# Side-chain swaps in a minibinder for a Halomonadaceae DUF2267 protein

The surface this binder covers is mostly helical, with oily and aromatic side chains set among charged and polar ones. It belongs to a DUF2267 domain-containing protein from Halomonadaceae, and the 92-residue minibinder lays its first two helices across it. Every structure and outcome here comes from a model's predictions, with nothing measured at the bench.

Target sequence: MSDNGLEVFDRTLHTTHVWLDDVMQDTDASRQTAWHLLGTVLRNLRDCLPTSLTAHLGAQLPLLLRGAFFERWQPSEQPERTRHQETFLQRVDEEMAKTKQDIDPATATRAVFATLARHIDSGQVEKVKGSLHKELVALW

Starting binder: DEEREIFKEFMRELAELMEALQEFLEESEESEEDDDDDDYHFLLRLLRSQAANLAEVVLRALEGDDDEDEKRRKARLRRLAEEIRREEAEEQ

Here is the predicted structure of the unmutated complex.
């Protein structure tokens, strides 16, 4: 075993932990729960975006979260323009229930959106918000 | 075509990471490392799985006509992802 391989992965994992810590602080969730919240909200946000914007946003995510963000992505479908905040939050809630997470979906979504706003280029965040329904922008 | 260029960059970064990750996990498996590192190995296996997920997305996004260099890079990425999936299946 070589410590050189460990250093490459320590840097990659460290940036992911920064995002996890932000979500944990905002939700008082465990680290495992924060991981599920991040993935769930990011994938539901992804499905609301045009594919070019999905690619641009993904390019700014840490690798672990980028993998979760693109998991099960079907780019051949048109952006699913979620029409109302309730539909978005219901999907988040249903997905979190599958992993037995008991966190208010609006709280989870706000925490992830706040984390994005802290770490992603502000111009990119504005482009993402500009492509979303007003009710979803209100969660930022 | 900016979207395609973004996925080409993902491909280049990902292949190098996946090779390093596979070498590290192979070396770790060969050592008699203490079990106290179970959480660390779990995170590395999670990274391996997410790298394979991303590789499959990248290969789908980059389908189409390519020059020979691009075809070679895609083939390399495909082999790395298939190896990861094979190893995951054996761990069931």
């Amino acid at each position: 075993m070589s410590d050189n391989g460990l250093e490459v992965f320590d840097r990659t994992l460290h940036t992911t932990h920064v995002w996890l810590d932000d979500v944990m602080q905002d939700t008082d969730a465990s680290r495992q729960t924060a991981w599920h919240l991040l993935g769930t909200v990011l994938r539901n946000l992804r499905d609301c975006l045009p594919t070019s914007l999905t690619a641009h946003l993904g390019a700014q995510l840490p690798l672990l979260l980028r993998g979760a963000f693109f998991e099960r992505w079907q780019p051949s479908e048109q952006p699913e323009r979620t029409r109302h905040q309730e539909t978005f939050l219901q999907r988040v809630d249903e997905e979190m229930a599958k992993t037995k997470q008991d966190i208010d979906p609006a709280t989870a979504t706000r925490a992830v959106f706040a984390t994005l706003a802290r770490h992603i280029d502000s111009g990119q965040v504005e482009k993402v918000k500009g492509s979303l329904h007003k009710e979803l922008v209100a969660l930022w | 075509d900016e979207e395609r260029e973004i996925f080409k960059e993902f491909m280049r970064e990902l292949a190098e990471l996946m090779e390093a990750l596979q070498e590290f996990l192979e070396e770790s498996e060969e050592s008699e490392e203490d079990d106290d590192d179970d959480d660390y190995h779990f995170l590395l296996r999670l990274l391996r799985s997410q790298a394979a997920n991303l590789a499959e997305v990248v290969l789908r996004a980059l389908e189409g006509d390519d020059d020979e260099d691009e075809k070679r890079r895609k083939a390399r990425l495909r082999r790395l992802a298939e190896e990861i999936r094979r190893e995951e299946a054996e761990e069931q």

Each mutant is made from the best design so far and compared with it.

## 1. Position 21

What happens when binder helix 1 takes the swap L to F at position 21?

Result: The calculation shows no real preference, and the starting design stays.

Binder L21 rests against target F9, whereas the new ring only grazes it. Elsewhere, binder D39 gains a hydrogen bond to target H17, while binder Q50 loses one to the backbone of target A68. Such gains and losses may cancel.

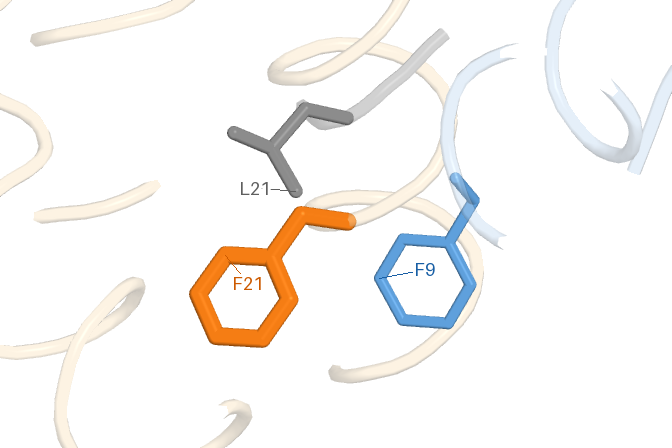
L to F at binder position 21 beside target F9, with the old side chain gray, the new one orange and target residues blue. Only one of the repeated predictions is pictured each time, with dashes for its possible hydrogen bonds; some don't hold up in repeat predictions, and the text doesn't count them.

## 2. Positions 10 and 40

How does the binder fare with F to M at position 10 and Y to F at position 40?

Result: The pair is expected to reduce affinity and is dropped.

Binder F10, in helix 1, lies over target G58, A59, R66 and F70. The flexible M keeps all but G58, and binder E3 loses its hydrogen bond to target T51. Position 40, in helix 2, only brushes the target with either ring. Losing the flat F10 ring is a plausible cause, but the swaps are not separated.

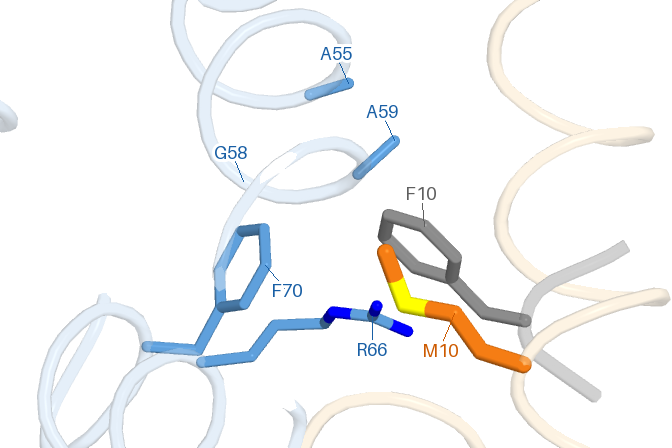
F to M at binder position 10, with target A55, G58, A59, R66 and F70.

## 3. Positions 10 and 17

What follows from F to E at position 10 together with L to A at position 17?

Result: This mutant ranks worse and is set aside.

The model cannot place it reliably, so its contacts are unknown. One swap puts a charge where binder F10 covered a largely nonpolar patch. The other shortens binder L17, which reached target F9 and L63 from helix 1. Either could be responsible.

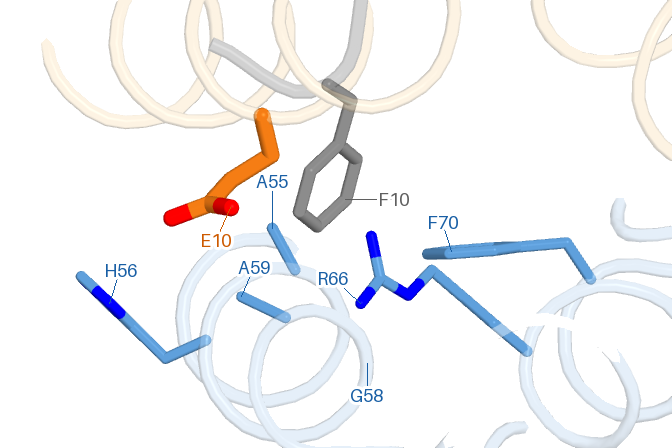
F to E at binder position 10, with target A55, H56, G58, A59, R66 and F70.

## 4. Position 46

What does L to R at position 46 do in binder helix 2?

Result: By the model, the mutant is far less likely to bind, and L stays.

Binder L46 nestles against target W35 and L64. With R, no dependable arrangement emerges. A long, charged side chain probably suits these oily neighbors poorly, since burying a charge means stripping away its water.

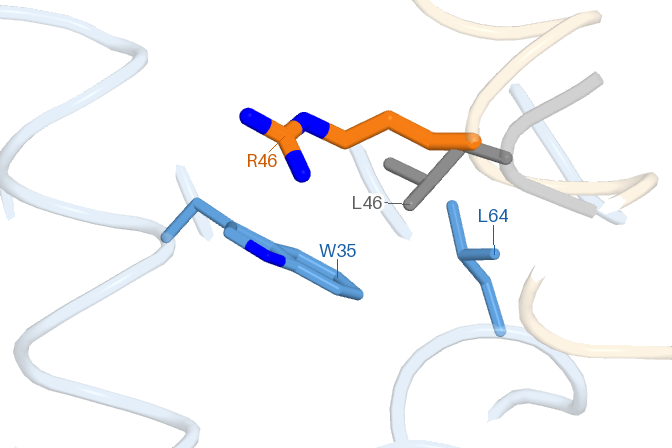
L to R at binder position 46, with target W35 and L64.

## 5. Positions 21 and 23

How do L to W at position 21 and E to R at position 23 affect binder helix 1?

Result: Together they are expected to enhance affinity, giving a new best design so far.

Binder W21 keeps the contact with target F9 and offers a broader surface. R23 skims target G5, where E23 had no lasting partner. Along helix 2, binder D39, L43 and N53 gain contacts with target H17, T16 and E71, respectively, while binder L54 loses target F70. The binder may settle differently as a whole, and neither swap can take the credit alone.

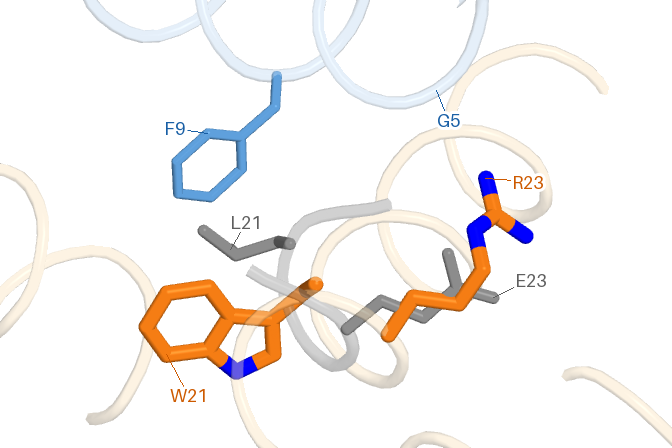
E to R at binder position 23 and L to W at position 21 near target G5 and F9, with the old binder laid onto the new pose.

## 6. Position 10

What is the effect of F to N at position 10?

Result: The calculation disfavors the swap, so F remains.

In the best design so far, binder F10 touches target L63, R66 and F70. N keeps R66 and F70, meets A59 and forms a hydrogen bond to the backbone of target A55. Binder M11 and L14 also gain contacts, yet the mutant falls behind. This suggests that a large nonpolar ring is worth more here than a new hydrogen bond, consistent with the M and E mutants.

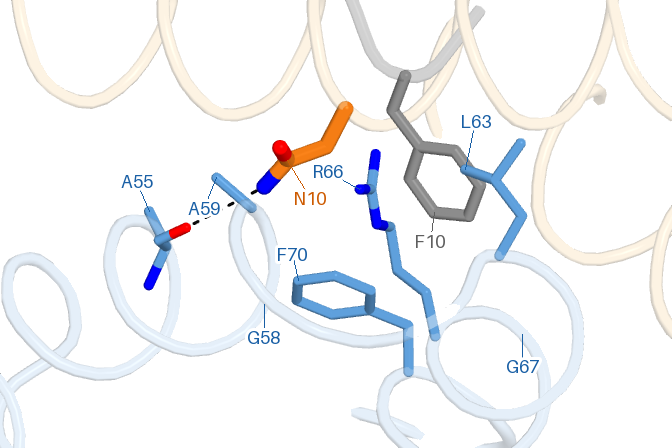
F to N at binder position 10, with target A55, G58, A59, L63, R66, G67 and F70.

## 7. Position 57

How does binder helix 2 respond to V to A at position 57?

Result: The mutant ranks better and becomes the best design so far.

Both side chains touch target F70, but with A57 in place, binder L54 regains its own contact with that ring. The smaller residue may let the helix sit closer. A also suits helices better than the branched V does.

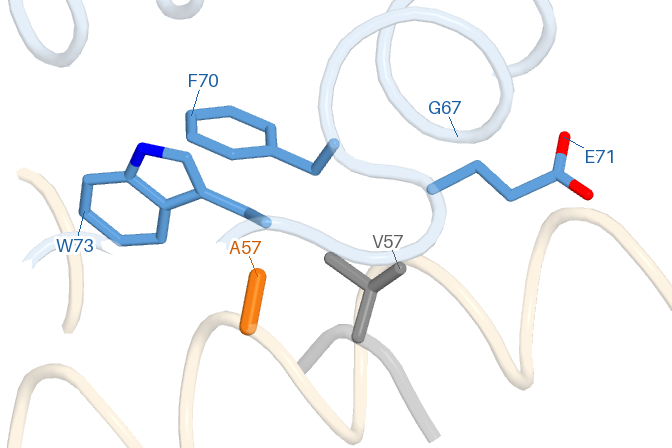
V to A at binder position 57, with target G67, F70, E71 and W73.

## 8. Position 42

What comes of F to Q at position 42?

Result: This swap is expected to hurt and is not kept.

From helix 2, binder F42 leans on target R31, Q32 and W35, while Q holds no consistent contact. Binder D39 also loses its salt bridge to target R31 and its contact with H17. The ring appears to steady this end of the interface.

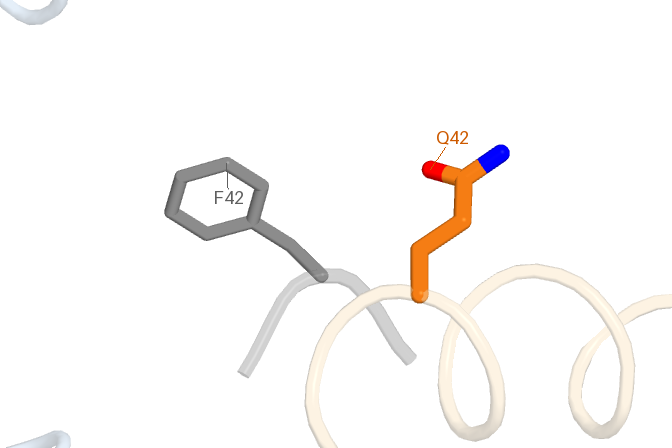
F to Q at binder position 42, with the old binder laid onto the new pose and no target residue near enough to draw.

## 9. Positions 20 and 44

What changes with A to F at position 20 and L to Y at position 44?

Result: Predicted affinity is about level, and neither swap is adopted.

Binder A20, in helix 1, touches target G5, but F20 finds no regular partner. In helix 2, Y44 only grazes target F9, which L44 met fully. Binder L17 and W21 also lose F9, while binder L43 gains it. The added bulk seems to reshuffle contacts without improving the fit.

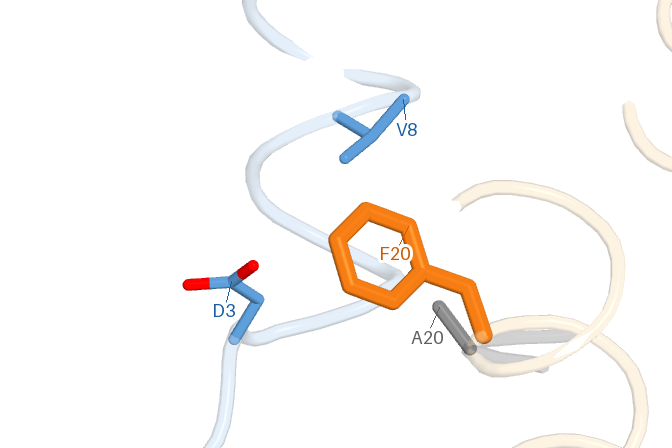
A to F at binder position 20 near target D3 and V8, with the old binder laid onto the new pose.

## 10. Position 13

How does E to L at position 13 play out in binder helix 1?

Result: The calculation strongly disfavors it, and E stays.

Binder E13 forms a salt bridge with target R66. L cannot pair with that positive charge, and the model finds no trustworthy placement for the mutant. The charge pair may help hold the helix in register.

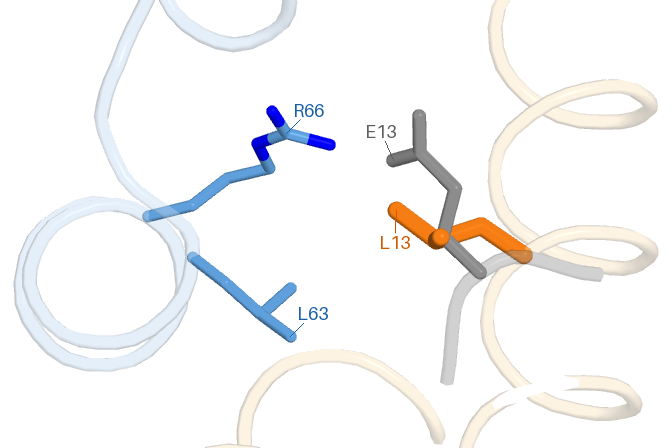
E to L at binder position 13, with target L63 and R66.

## 11. Position 13

And what about E to Y at position 13?

Result: This mutant ranks far worse and is discarded.

Y can form hydrogen bonds and lie against an arginine, but it lacks the negative charge that binder E13 offers target R66. The placement is again uncertain. Both replacements point to the salt bridge as the likely requirement.

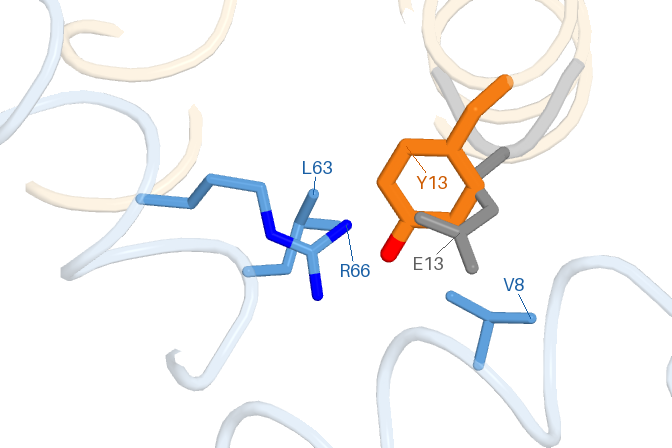
E to Y at binder position 13, with target V8, L63 and R66.

## 12. Positions 7 and 47

What do F to V at position 7 and L to F at position 47 do together?

Result: They are expected to reduce affinity sharply, and both are dropped.

Binder F7, in helix 1, fits against target A55, F70 and W73. Binder L47, in helix 2, meets target F9 and L64. V may leave a gap and F may crowd its site, but the modelled complex is too uncertain to tell which matters.

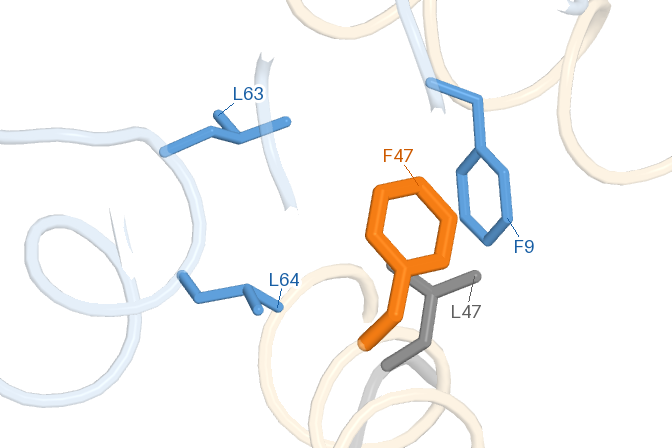
L to F at binder position 47, with target F9, L63 and L64.

## 13. Positions 2 and 44

Where do E to N at position 2 and L to F at position 44 leave the design?

Result: The ranking hardly moves, so the best design so far stands.

Binder E2, at the start of helix 1, only brushes target H56, and N lets that contact go. Binder F44 meets target F9 just as L44 does. As in mutant 9, position 44 seems to accept a ring without clear benefit.

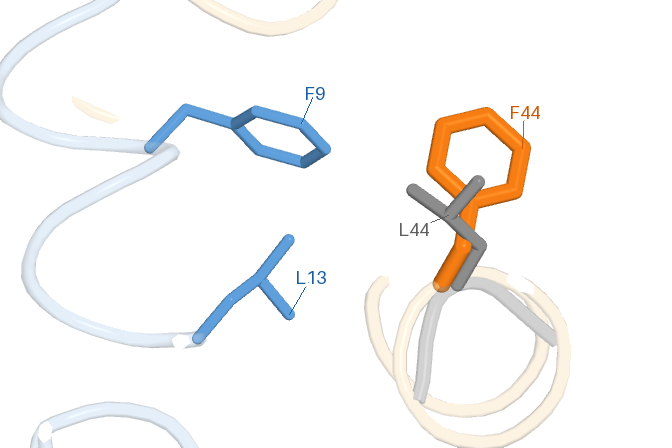
L to F at binder position 44, with target F9 and L13.

## 14. Position 7

What happens with F to L at position 7?

Result: The model rates binding as much less likely, and F is retained.

Binder F7 engages target A55, F70 and W73, but L manages only a light touch on W73. A new hydrogen bond from binder Y40 to target D10 does not compensate. Being oily is apparently not enough, and the site seems to need the ring's reach and flat shape. The V in mutant 12 lacks both as well.

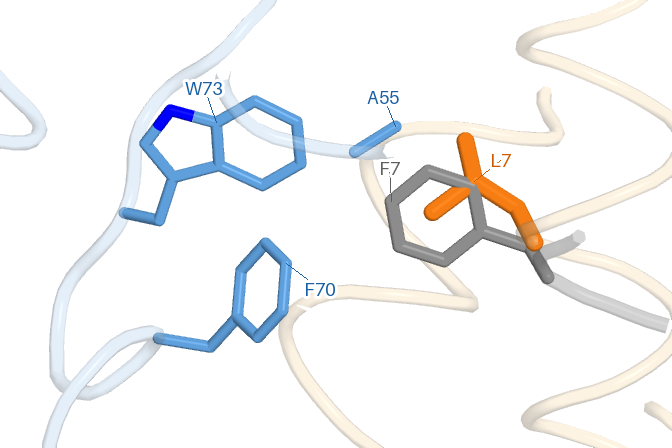
F to L at binder position 7, with target A55, F70 and W73.

## 15. Position 42

How does F to L at position 42 compare?

Result: It ranks worse and is not carried forward.

Like Q, L fails to keep the contacts binder F42 makes with target R31, Q32 and W35. Binder D39 loses contact with target H17 and R31, and binder L43 with target T16. Since polar and nonpolar replacements both fall short, the aromatic ring itself probably matters.

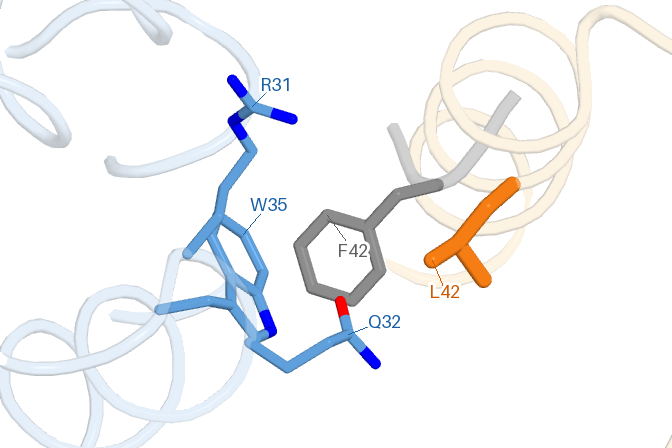
F to L at binder position 42, with target R31, Q32 and W35.

## 16. Position 43

What does L to Y at position 43 bring to binder helix 2?

Result: The swap is expected to help, and the mutant becomes the best design so far.

Binder L43 touches target L13, T16, H17 and L64. Y gives up L13, keeps the others, reaches L20 and adds hydrogen bonds to target H17 and R31. It plausibly suits this mixed site because its ring covers the oily part while its hydroxyl meets the polar rim.

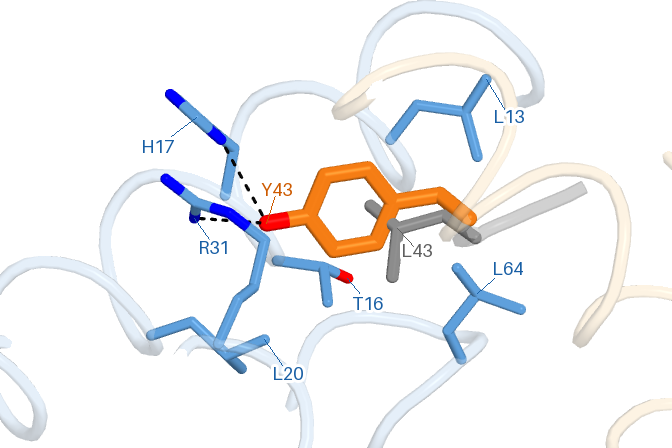
L to Y at binder position 43, with target L13, T16, H17, L20, R31 and L64.

## 17. Position 69

What is the effect of D to E at position 69?

Result: Expected affinity is essentially unchanged, and D stays.

This position lies in binder helix 3, and neither side chain keeps contact with the target. The charge is also the same, so little change is expected. Binder E2 and D39 lose contacts with target H56 and R31, respectively, at no evident cost.

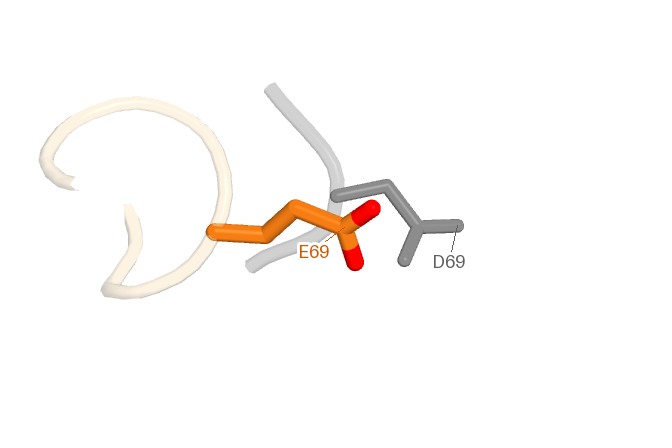
D to E at binder position 69, with no target residue near enough to draw.

## The best design overall

Mutant 16 ranks far better than the start, and its interface is predicted with confidence. It carries L to W at position 21, E to R at position 23, L to Y at position 43 and V to A at position 57.

Final binder: DEEREIFKEFMRELAELMEAWQRFLEESEESEEDDDDDDYHFYLRLLRSQAANLAEAVLRALEGDDDEDEKRRKARLRRLAEEIRREEAEEQ

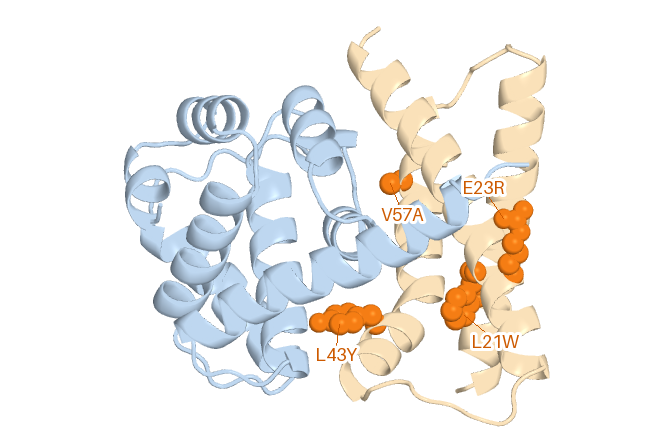
The whole final complex, with the target pale blue, the binder pale orange and side chains that differ from the start as orange spheres.

## What this target wants

The predictions favor aromatic rings at binder positions 7, 10 and 42. F7 meets target A55, F70 and W73; F10 covers target G58, A59, R66 and F70; and F42 lies against target R31, Q32 and W35. They also favor a negative charge at binder position 13 opposite target R66, and nonpolar L at position 46 beside target W35.

The calculation prefers Y at binder position 43, where it can hydrogen bond to target H17 and R31, and a small A at position 57 against target F70. Binder W21 joins the oily cluster around target F9, though its predicted benefit is seen only together with R23. Binder positions 2, 20, 44 and 69 appear tolerant of the swaps tried.

By the model, the things to avoid are shrinking the rings at positions 7, 10 and 42, removing the charge at position 13, and placing R at position 46.